# Fitting a minibinder to the surface of HisIE

The surface covered by this binder belongs to HisIE, a bifunctional bacterial protein of histidine biosynthesis. Its strands display a largely nonpolar patch, bordered by an aspartate-rich loop and by loops carrying arginine, lysine and serine. An 87-residue minibinder meets it with three helices and a connecting loop.

Target sequence: MPVIVQDFSTKQVLMMAWMNESAWQKTVSTREMWFWSRSRQELWHKGATSGHVQKVIRISVDCDSDVLLAEVDPAGGIACHTGAVSCFFTEVLNAGDRG

Starting binder: GSSSMEELFQQLIRLLKEFTKLERAIKAGNPGLKEKAKETFEKFMDTFKELMKLQGNGDPDAFFFPDPEDMMPFLEDMAAMKKWLDS

Co-folded model of the target and the binder:
């Protein structure tokens, strides 16, 4: 089932992905967003490597059970707790990633 | 403003619902819906990009994936979806 992920505070749409039953169970038990990769056939934990996890505030389903809406707090995003230089990150999303 | 973003958000949800129904119908044995599903998915992606542009201060591609390492499974899934729609 597809899921749209929205920032609870700003209402900004952050991303989309897919969830299955396993991803749902992990998300509920951890209160952090887990997704299902259809091509990899495995779970993935948003932010497991970067620390930028998405804490679940509320998940809703449409009346036809076609789409999930996940309202999250990405507030694990205050990255600089003791940083000497800067608390802000530069995004490198337009740089080529290894495929 | 916020009314434009709300309209795009509602359109995004509507298109994704339509696409999900079409995908299910195709997999249940109605391959004649694949061209409609492709059109719906393209409109969904255009709506998503426009919404990201209105929300962000930069390149829409940059806003779509703030942590590219985190998003690799999604990128692979989107590539596989496009391939399936084109087959």
């Amino acid at each position: 089932m597809p899921v749209i992920v929205q920032d609870f505070s700003t209402k900004q749409v952050l991303m989309m992905a897919w969830m299955n039953e396993s991803a749902w169970q992990k998300t509920v038990s951890t209160r952090e967003m887990w997704f299902w990769s259809r091509s990899r056939q495995e779970l993935w934990h948003k932010g497991a490597t970067s620390g930028h996890v998405q804490k679940v505030i509320r998940i809703s389903v449409d009346c036809d059970s076609d789409v999930l809406l996940a309202e999250v707090d990405p507030a694990g995003g205050i990255a600089c707790h003791t940083g000497a230089v800067s608390c802000f990150f530069t995004e490198v999303l337009n740089a080529g990633d290894r495929g | 403003g916020s009314s434009s973003m709300e309209e795009l958000f509602q359109q995004l949800i509507r298109l994704l619902k339509e696409f999900t129904k079409l995908e299910r119908a195709i997999k249940a044995g109605n391959p004649g819906l694949k061209e409609k599903a492709k059109e719906t998915f393209e409109k969904f992606m255009d709506t998503f990009k426009e919404l990201m542009k209105l929300q962000g201060n930069g390149d829409p591609d940059a806003f779509f994936f703030p942590d590219p390492e985190d998003m690799m499974p999604f990128l692979e899934d989107m590539a596989a979806m496009k391939k399936w729609l084109d087959s």

All structures and changes in binding described here come from computation, not measurement. Each mutant is built from and compared with the current lead, meaning the best design so far, and every substitution is in the binder.

## Helix 3, the binder's loop and the end of helix 2

Q: Is A62D+D77K worth making?

A: Probably not; binding is predicted to fall sharply. Binder D77 hydrogen-bonds to the target's S37 and S39 and to the backbone of R38 and S39, whereas binder A62 has no stable contact. Lysine plausibly suits this arginine-bearing loop poorly, but the mutant cannot be placed reliably, so its contacts are unknown.

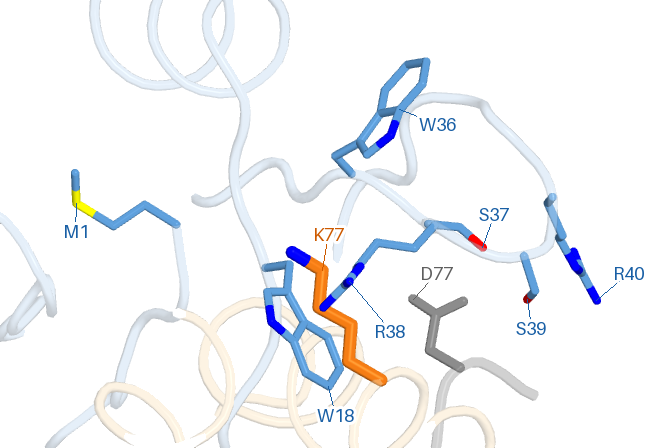
D77K overlaid on the earlier pose near target S37, R38 and S39, with the old side chain gray, the new one orange and target residues blue. Dashes in these pictures mark polar contacts in a single prediction; the description keeps to bonds found in a majority of the models.

Q: In which direction does D67L+P73Y+E76W push binding?

A: Steeply downward, by prediction. The binder gives up salt bridges from D67 to target K46 and from E76 to target R40, and it shifts position. Its new Y73 hydrogen-bonds to target E42, apparently too little compensation.

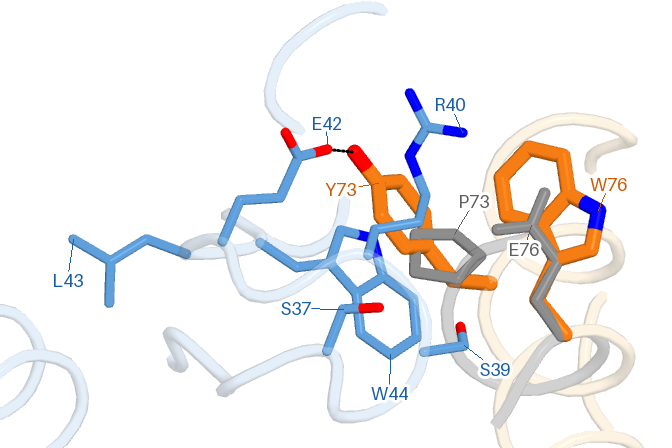
P73Y+E76W beside target R40, E42 and W44.

Q: Does the Q55M+A80S mutant hold the target as well as before?

A: No, its predicted hold is far weaker. Binder Q55 hydrogen-bonds with target Q12 and the backbone of V13, while methionine, lacking the side-chain amide, finds no lasting contact. Binder position 80 only grazes target S39 either way, so Q55M is the likelier cause.

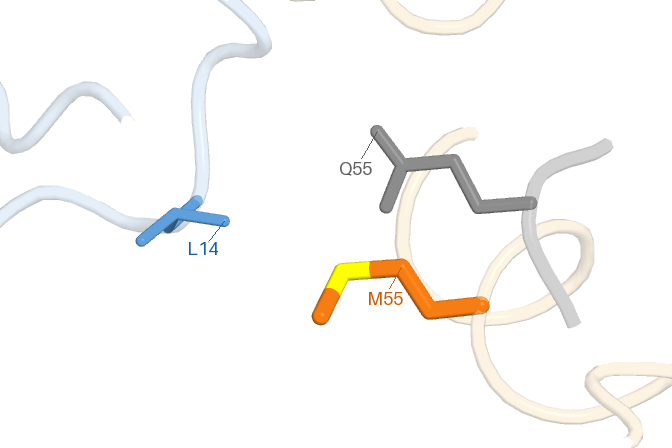
Q55M near target L14, with the old binder overlaid on the new pose.

Q: Could F65I+P73D cost the binder some grip?

A: Yes, the modelled grip loosens. Binder P73 rests against target R40 and W44; aspartate makes a salt bridge to that arginine and a hydrogen bond to target S37. However, the binder shifts and loses hydrogen bonds to target Q12 and S50, which may outweigh the gains. Binder position 65 has no steady contact in either form.

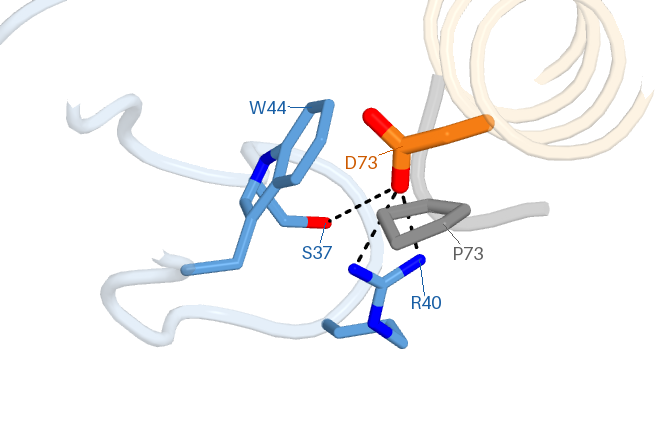
P73D among target S37, R40 and W44, with the old binder overlaid on the new pose.

Q: What does Q55L+D67H do to affinity?

A: It greatly reduces predicted affinity. Binder L55 still touches target Q12 but loses glutamine's hydrogen bonds. Binder H67 keeps a hydrogen bond to target H52 but has no salt bridge to K46. Either loss could contribute.

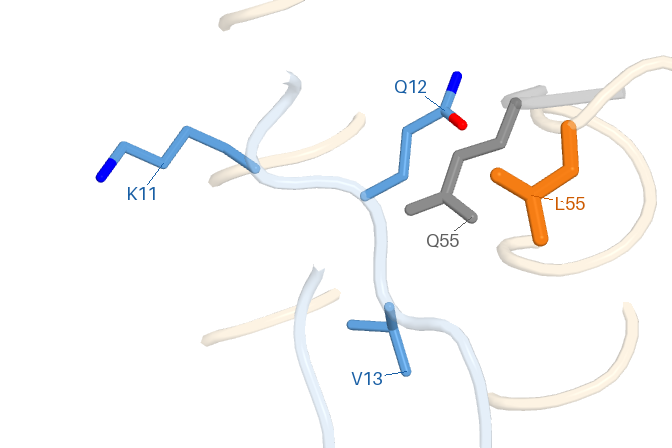
Q55L beside target K11, Q12 and V13.

Q: Would F64Y+D70N be a useful change?

A: Probably not; binding is expected to fall. Binder N70 keeps the hydrogen bond to target S50, but a neutral amide cannot replace aspartate's salt bridge to target K46. Binder position 64 stays unengaged, so the missing charge is a reasonable suspect, though the pose also moves.

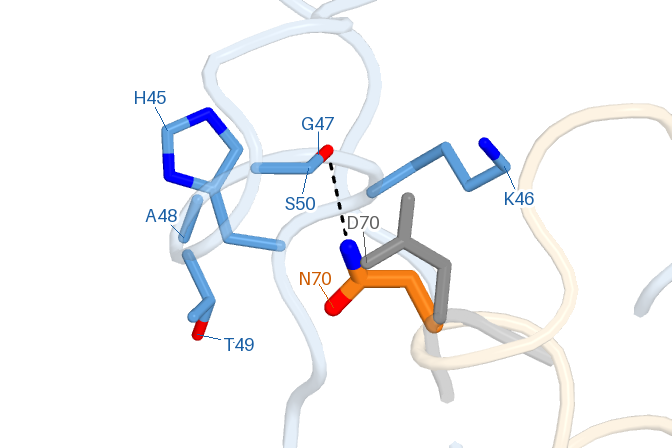
D70N beside target K46, G47 and S50.

## The target's strands and their polar borders

Q: Which way does L16A+K17R+F48L move binding?

A: Predicted binding stays about where it is, and the current lead is kept. The smaller binder A16 loses target P2 and I4, and binder L48 only brushes target V13 and M16. Meanwhile, binder R17 keeps lysine's salt bridge to target D62 and adds one to D64. Better charge pairing may offset thinner packing.

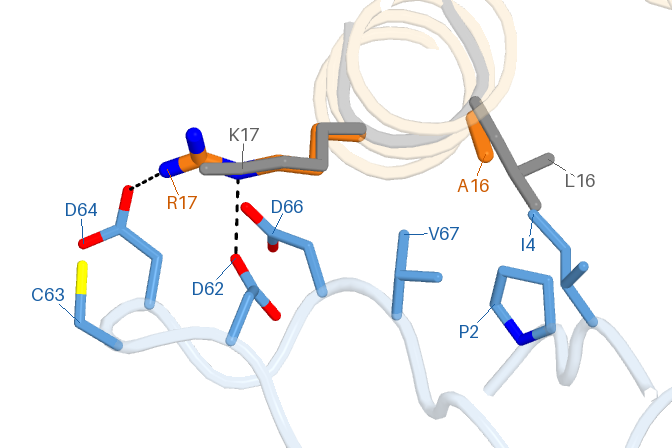
L16A+K17R near target P2, I4, D62, D64 and V67.

Q: With Q55L+D77R, does the binder hold on as well?

A: No, it is predicted to hold far less well, and no dependable pose emerges. Both substitutions remove side chains that hydrogen-bond to target backbone. A positive residue at binder position 77 again accompanies a large loss, but Q55L also appears in another poor mutant, so the blame cannot be divided.

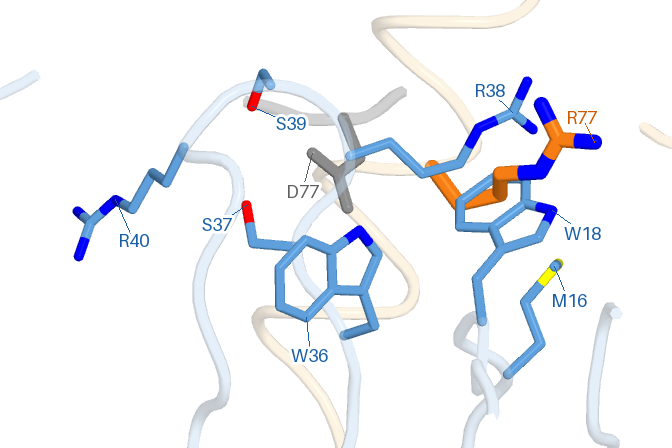
D77R overlaid on the earlier pose near target W18, S37, R38 and S39.

Q: Might D67S+P73I loosen the grip?

A: No, the computed grip is about the same, and the current lead stays. Binder S67 lets go of target K46 and H52, while I73 retains packing against target W44. As the binder shifts, its P60, A62 and F63 gain backbone hydrogen bonds with target Q12 and V13, perhaps making up the difference.

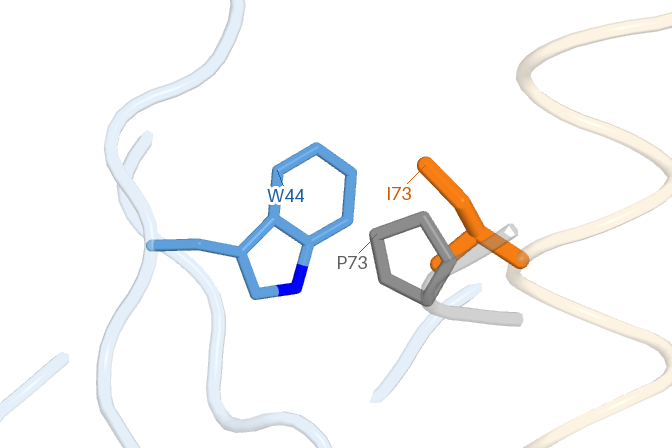
P73I against target W44, with the old binder overlaid on the new pose.

Q: How does F48L+D59T+F65Y affect affinity?

A: It leaves predicted affinity roughly alone and is not carried forward. Binder F48 lies against target V13, M15 and M16, whereas leucine just skims V13. Neither of the binder's loop positions makes steady contact before or after. This second neutral result with F48L suggests that the ring is dispensable.

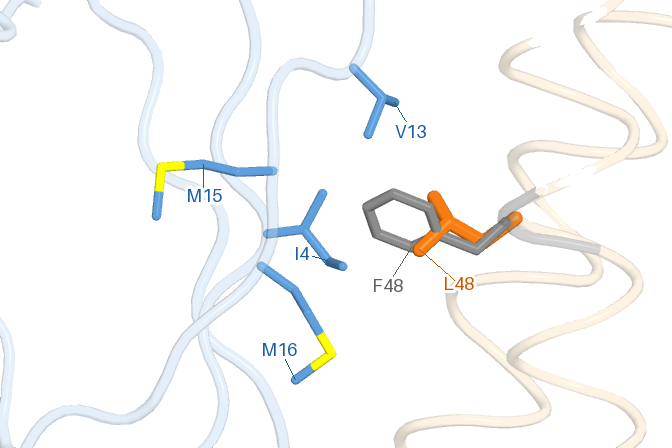
F48L near target V13, M15 and M16.

Q: Is there a case for F63K+M81R?

A: Probably not; weaker binding is predicted. Binder M81 scarcely reaches target W18 and R38. Arginine packs against both but brings its positive charge near R38, a possible penalty. Binder position 63 has no lasting contact in either version.

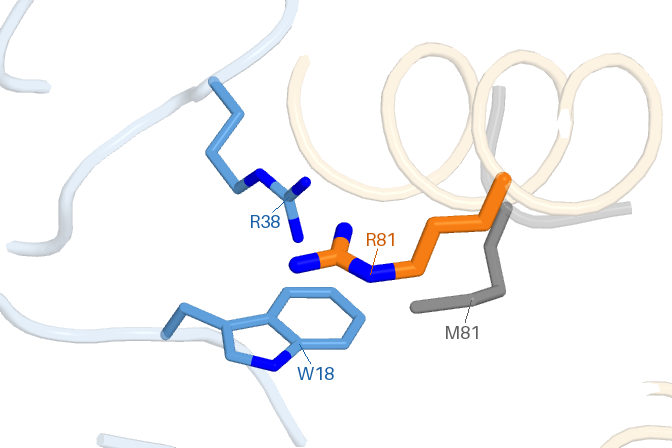
M81R beside target W18 and R38.

Q: Where does F44Y+F48Y take binding?

A: Downward, in the prediction. Binder Y44 keeps target M16 but loses I4. Binder Y48 hydrogen-bonds to the backbone of target L14 and reaches F89, but leaves V13 and M16. Hydroxyl groups are costly to bury and may unsettle this nonpolar patch even when one finds a partner.

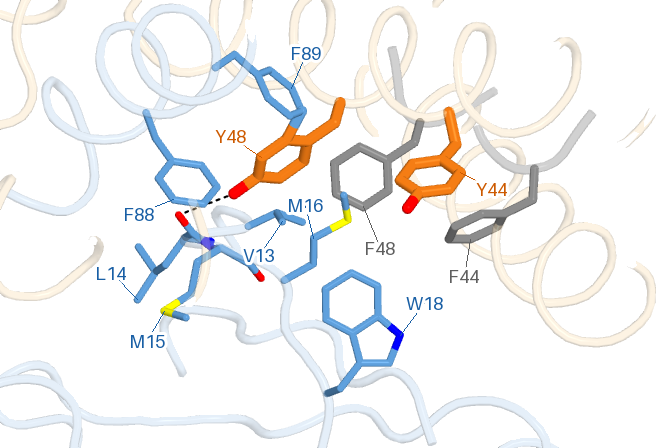
F44Y+F48Y among target L14, M15, M16 and F89.

Q: Does D70E+M78F preserve the binder's hold?

A: No, the expected hold is weaker. Binder E70 keeps its links to target K46 and S50 and adds a hydrogen bond to the G47 backbone. Binder F78 touches target M16 as well as the original W18. The pose shifts, but these contacts do not explain the decline.

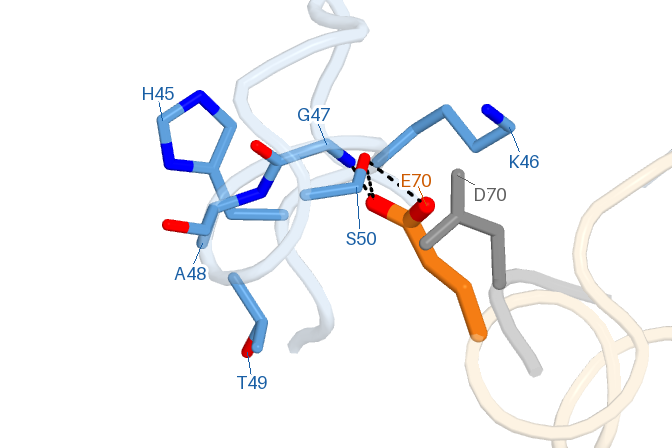
D70E near target K46, G47 and S50, with the old binder overlaid on the new pose.

## Helices 1 and 3 across the site

Q: Could K17R+E76R weaken the grip?

A: No, the predicted grip tightens, and this mutant becomes the current lead. Binder R17 again bridges to both target D62 and D64, as its broad guanidinium group allows, and binder T20 gains a hydrogen bond to the target's D66 backbone. Binder R76 trades a salt bridge with target R40 for neighbouring like charges. K17R therefore looks the likelier contributor, though it is never tested alone.

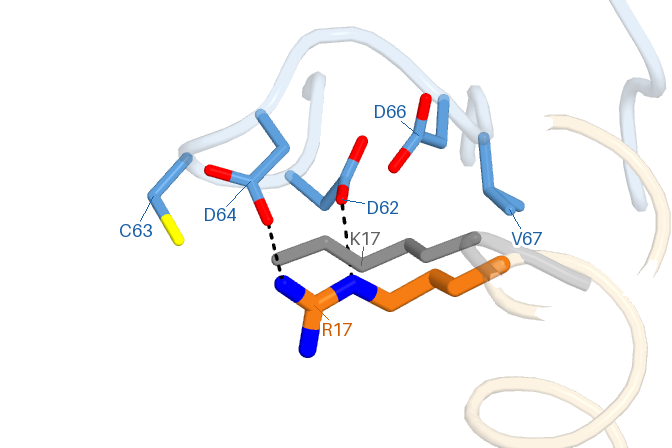
K17R beside target D62, D64, D66 and V67.

Q: What happens to affinity with S2L+F9L+A80F?

A: Predicted affinity rises, and these substitutions join K17R+E76R in the current lead. Binder F80 extends alanine's contact with target S39 to R38, whose long, flat-tipped side chain can suit an aromatic ring. Binder L9 keeps target I4 but loses V13, and binder position 2 stays unengaged. The added packing may help, but no substitution is isolated.

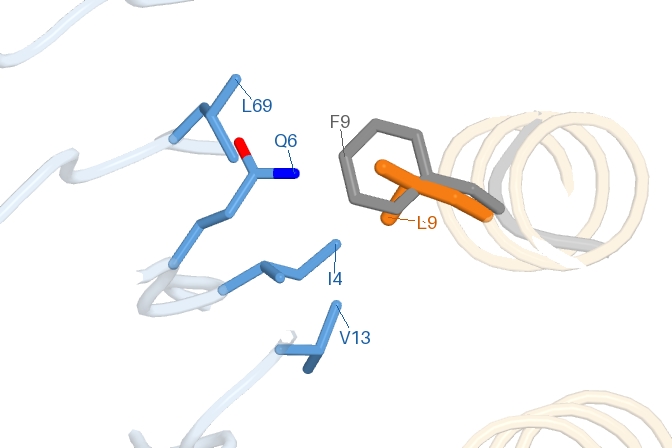
F9L near target I4, Q6, V13 and L69.

Q: Is E23A+F80L worth adopting?

A: Probably not; a large drop in binding is predicted. The binder loses both E23, which forms a salt bridge with target R38, and the F80 ring that lies against that arginine. This suggests that engaging R38 matters, although the mutant's placement is too uncertain to show new contacts.

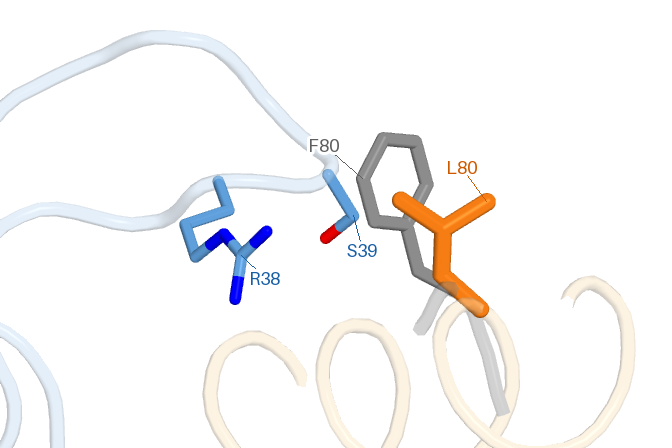
F80L beside target R38 and S39.

Q: In which direction does R24E+F74Y send binding?

A: Far downward, as modelled. Binder R24 forms a salt bridge with target D66 and a hydrogen bond to the S65 backbone. Glutamate instead sets a negative charge beside D66, and binder R17 loses its bridge to target D64. Binder position 74 touches target M16 with either ring, so repulsion at the acidic loop seems the better explanation.

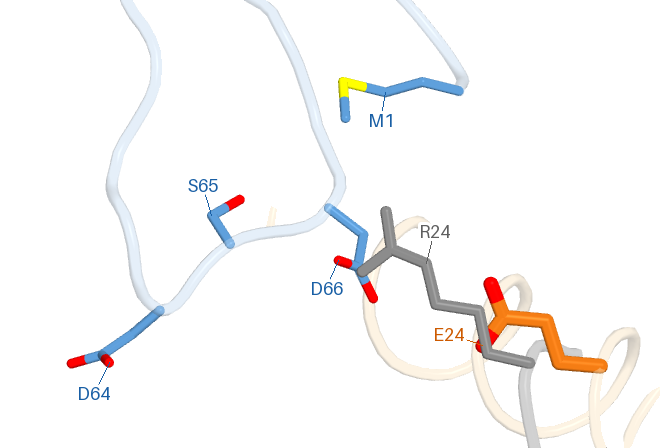
R24E beside target D64, S65 and D66.

## The whole interface

The best design overall carries S2L+F9L+K17R+E76R+A80F and is predicted to bind far better than the starting binder, with a confidently modelled interface.

Final binder: GLSSMEELLQQLIRLLREFTKLERAIKAGNPGLKEKAKETFEKFMDTFKELMKLQGNGDPDAFFFPDPEDMMPFLRDMAFMKKWLDS

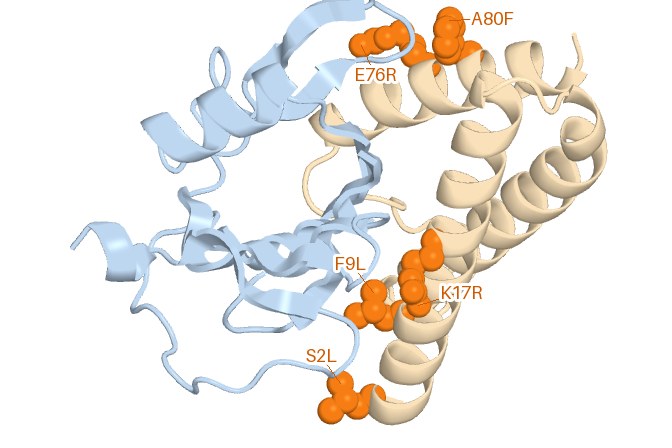
The final complex, with the target pale blue, the binder pale orange and side chains that differ from the start as orange spheres.

At the target's acidic D62, D64 and D66, the predictions favor long, positive side chains, supplied by binder R17, K21 and R24. Around target S37, R38 and S39, they favor acidic binder E23 and D77 together with an aromatic ring at position 80. Binder D70 appears well suited to target K46, since mutants with either asparagine or glutamate there fare worse.

Over the strands, the favored designs present nonpolar binder residues, including L16, F44, F48, F74 and M78, while Q55 offers an amide to the target's backbone. There is some latitude: mutants containing L16A, F48L or D67S+P73I leave predicted binding about level.

The predictions argue against reversing the charge at binder positions 24 or 77, making position 55 nonpolar, or adding hydroxyls at both 44 and 48. Because every mutant combines substitutions, these preferences remain inferences. They also call for checking the whole interface, since a new local contact often comes with a shifted pose and losses elsewhere.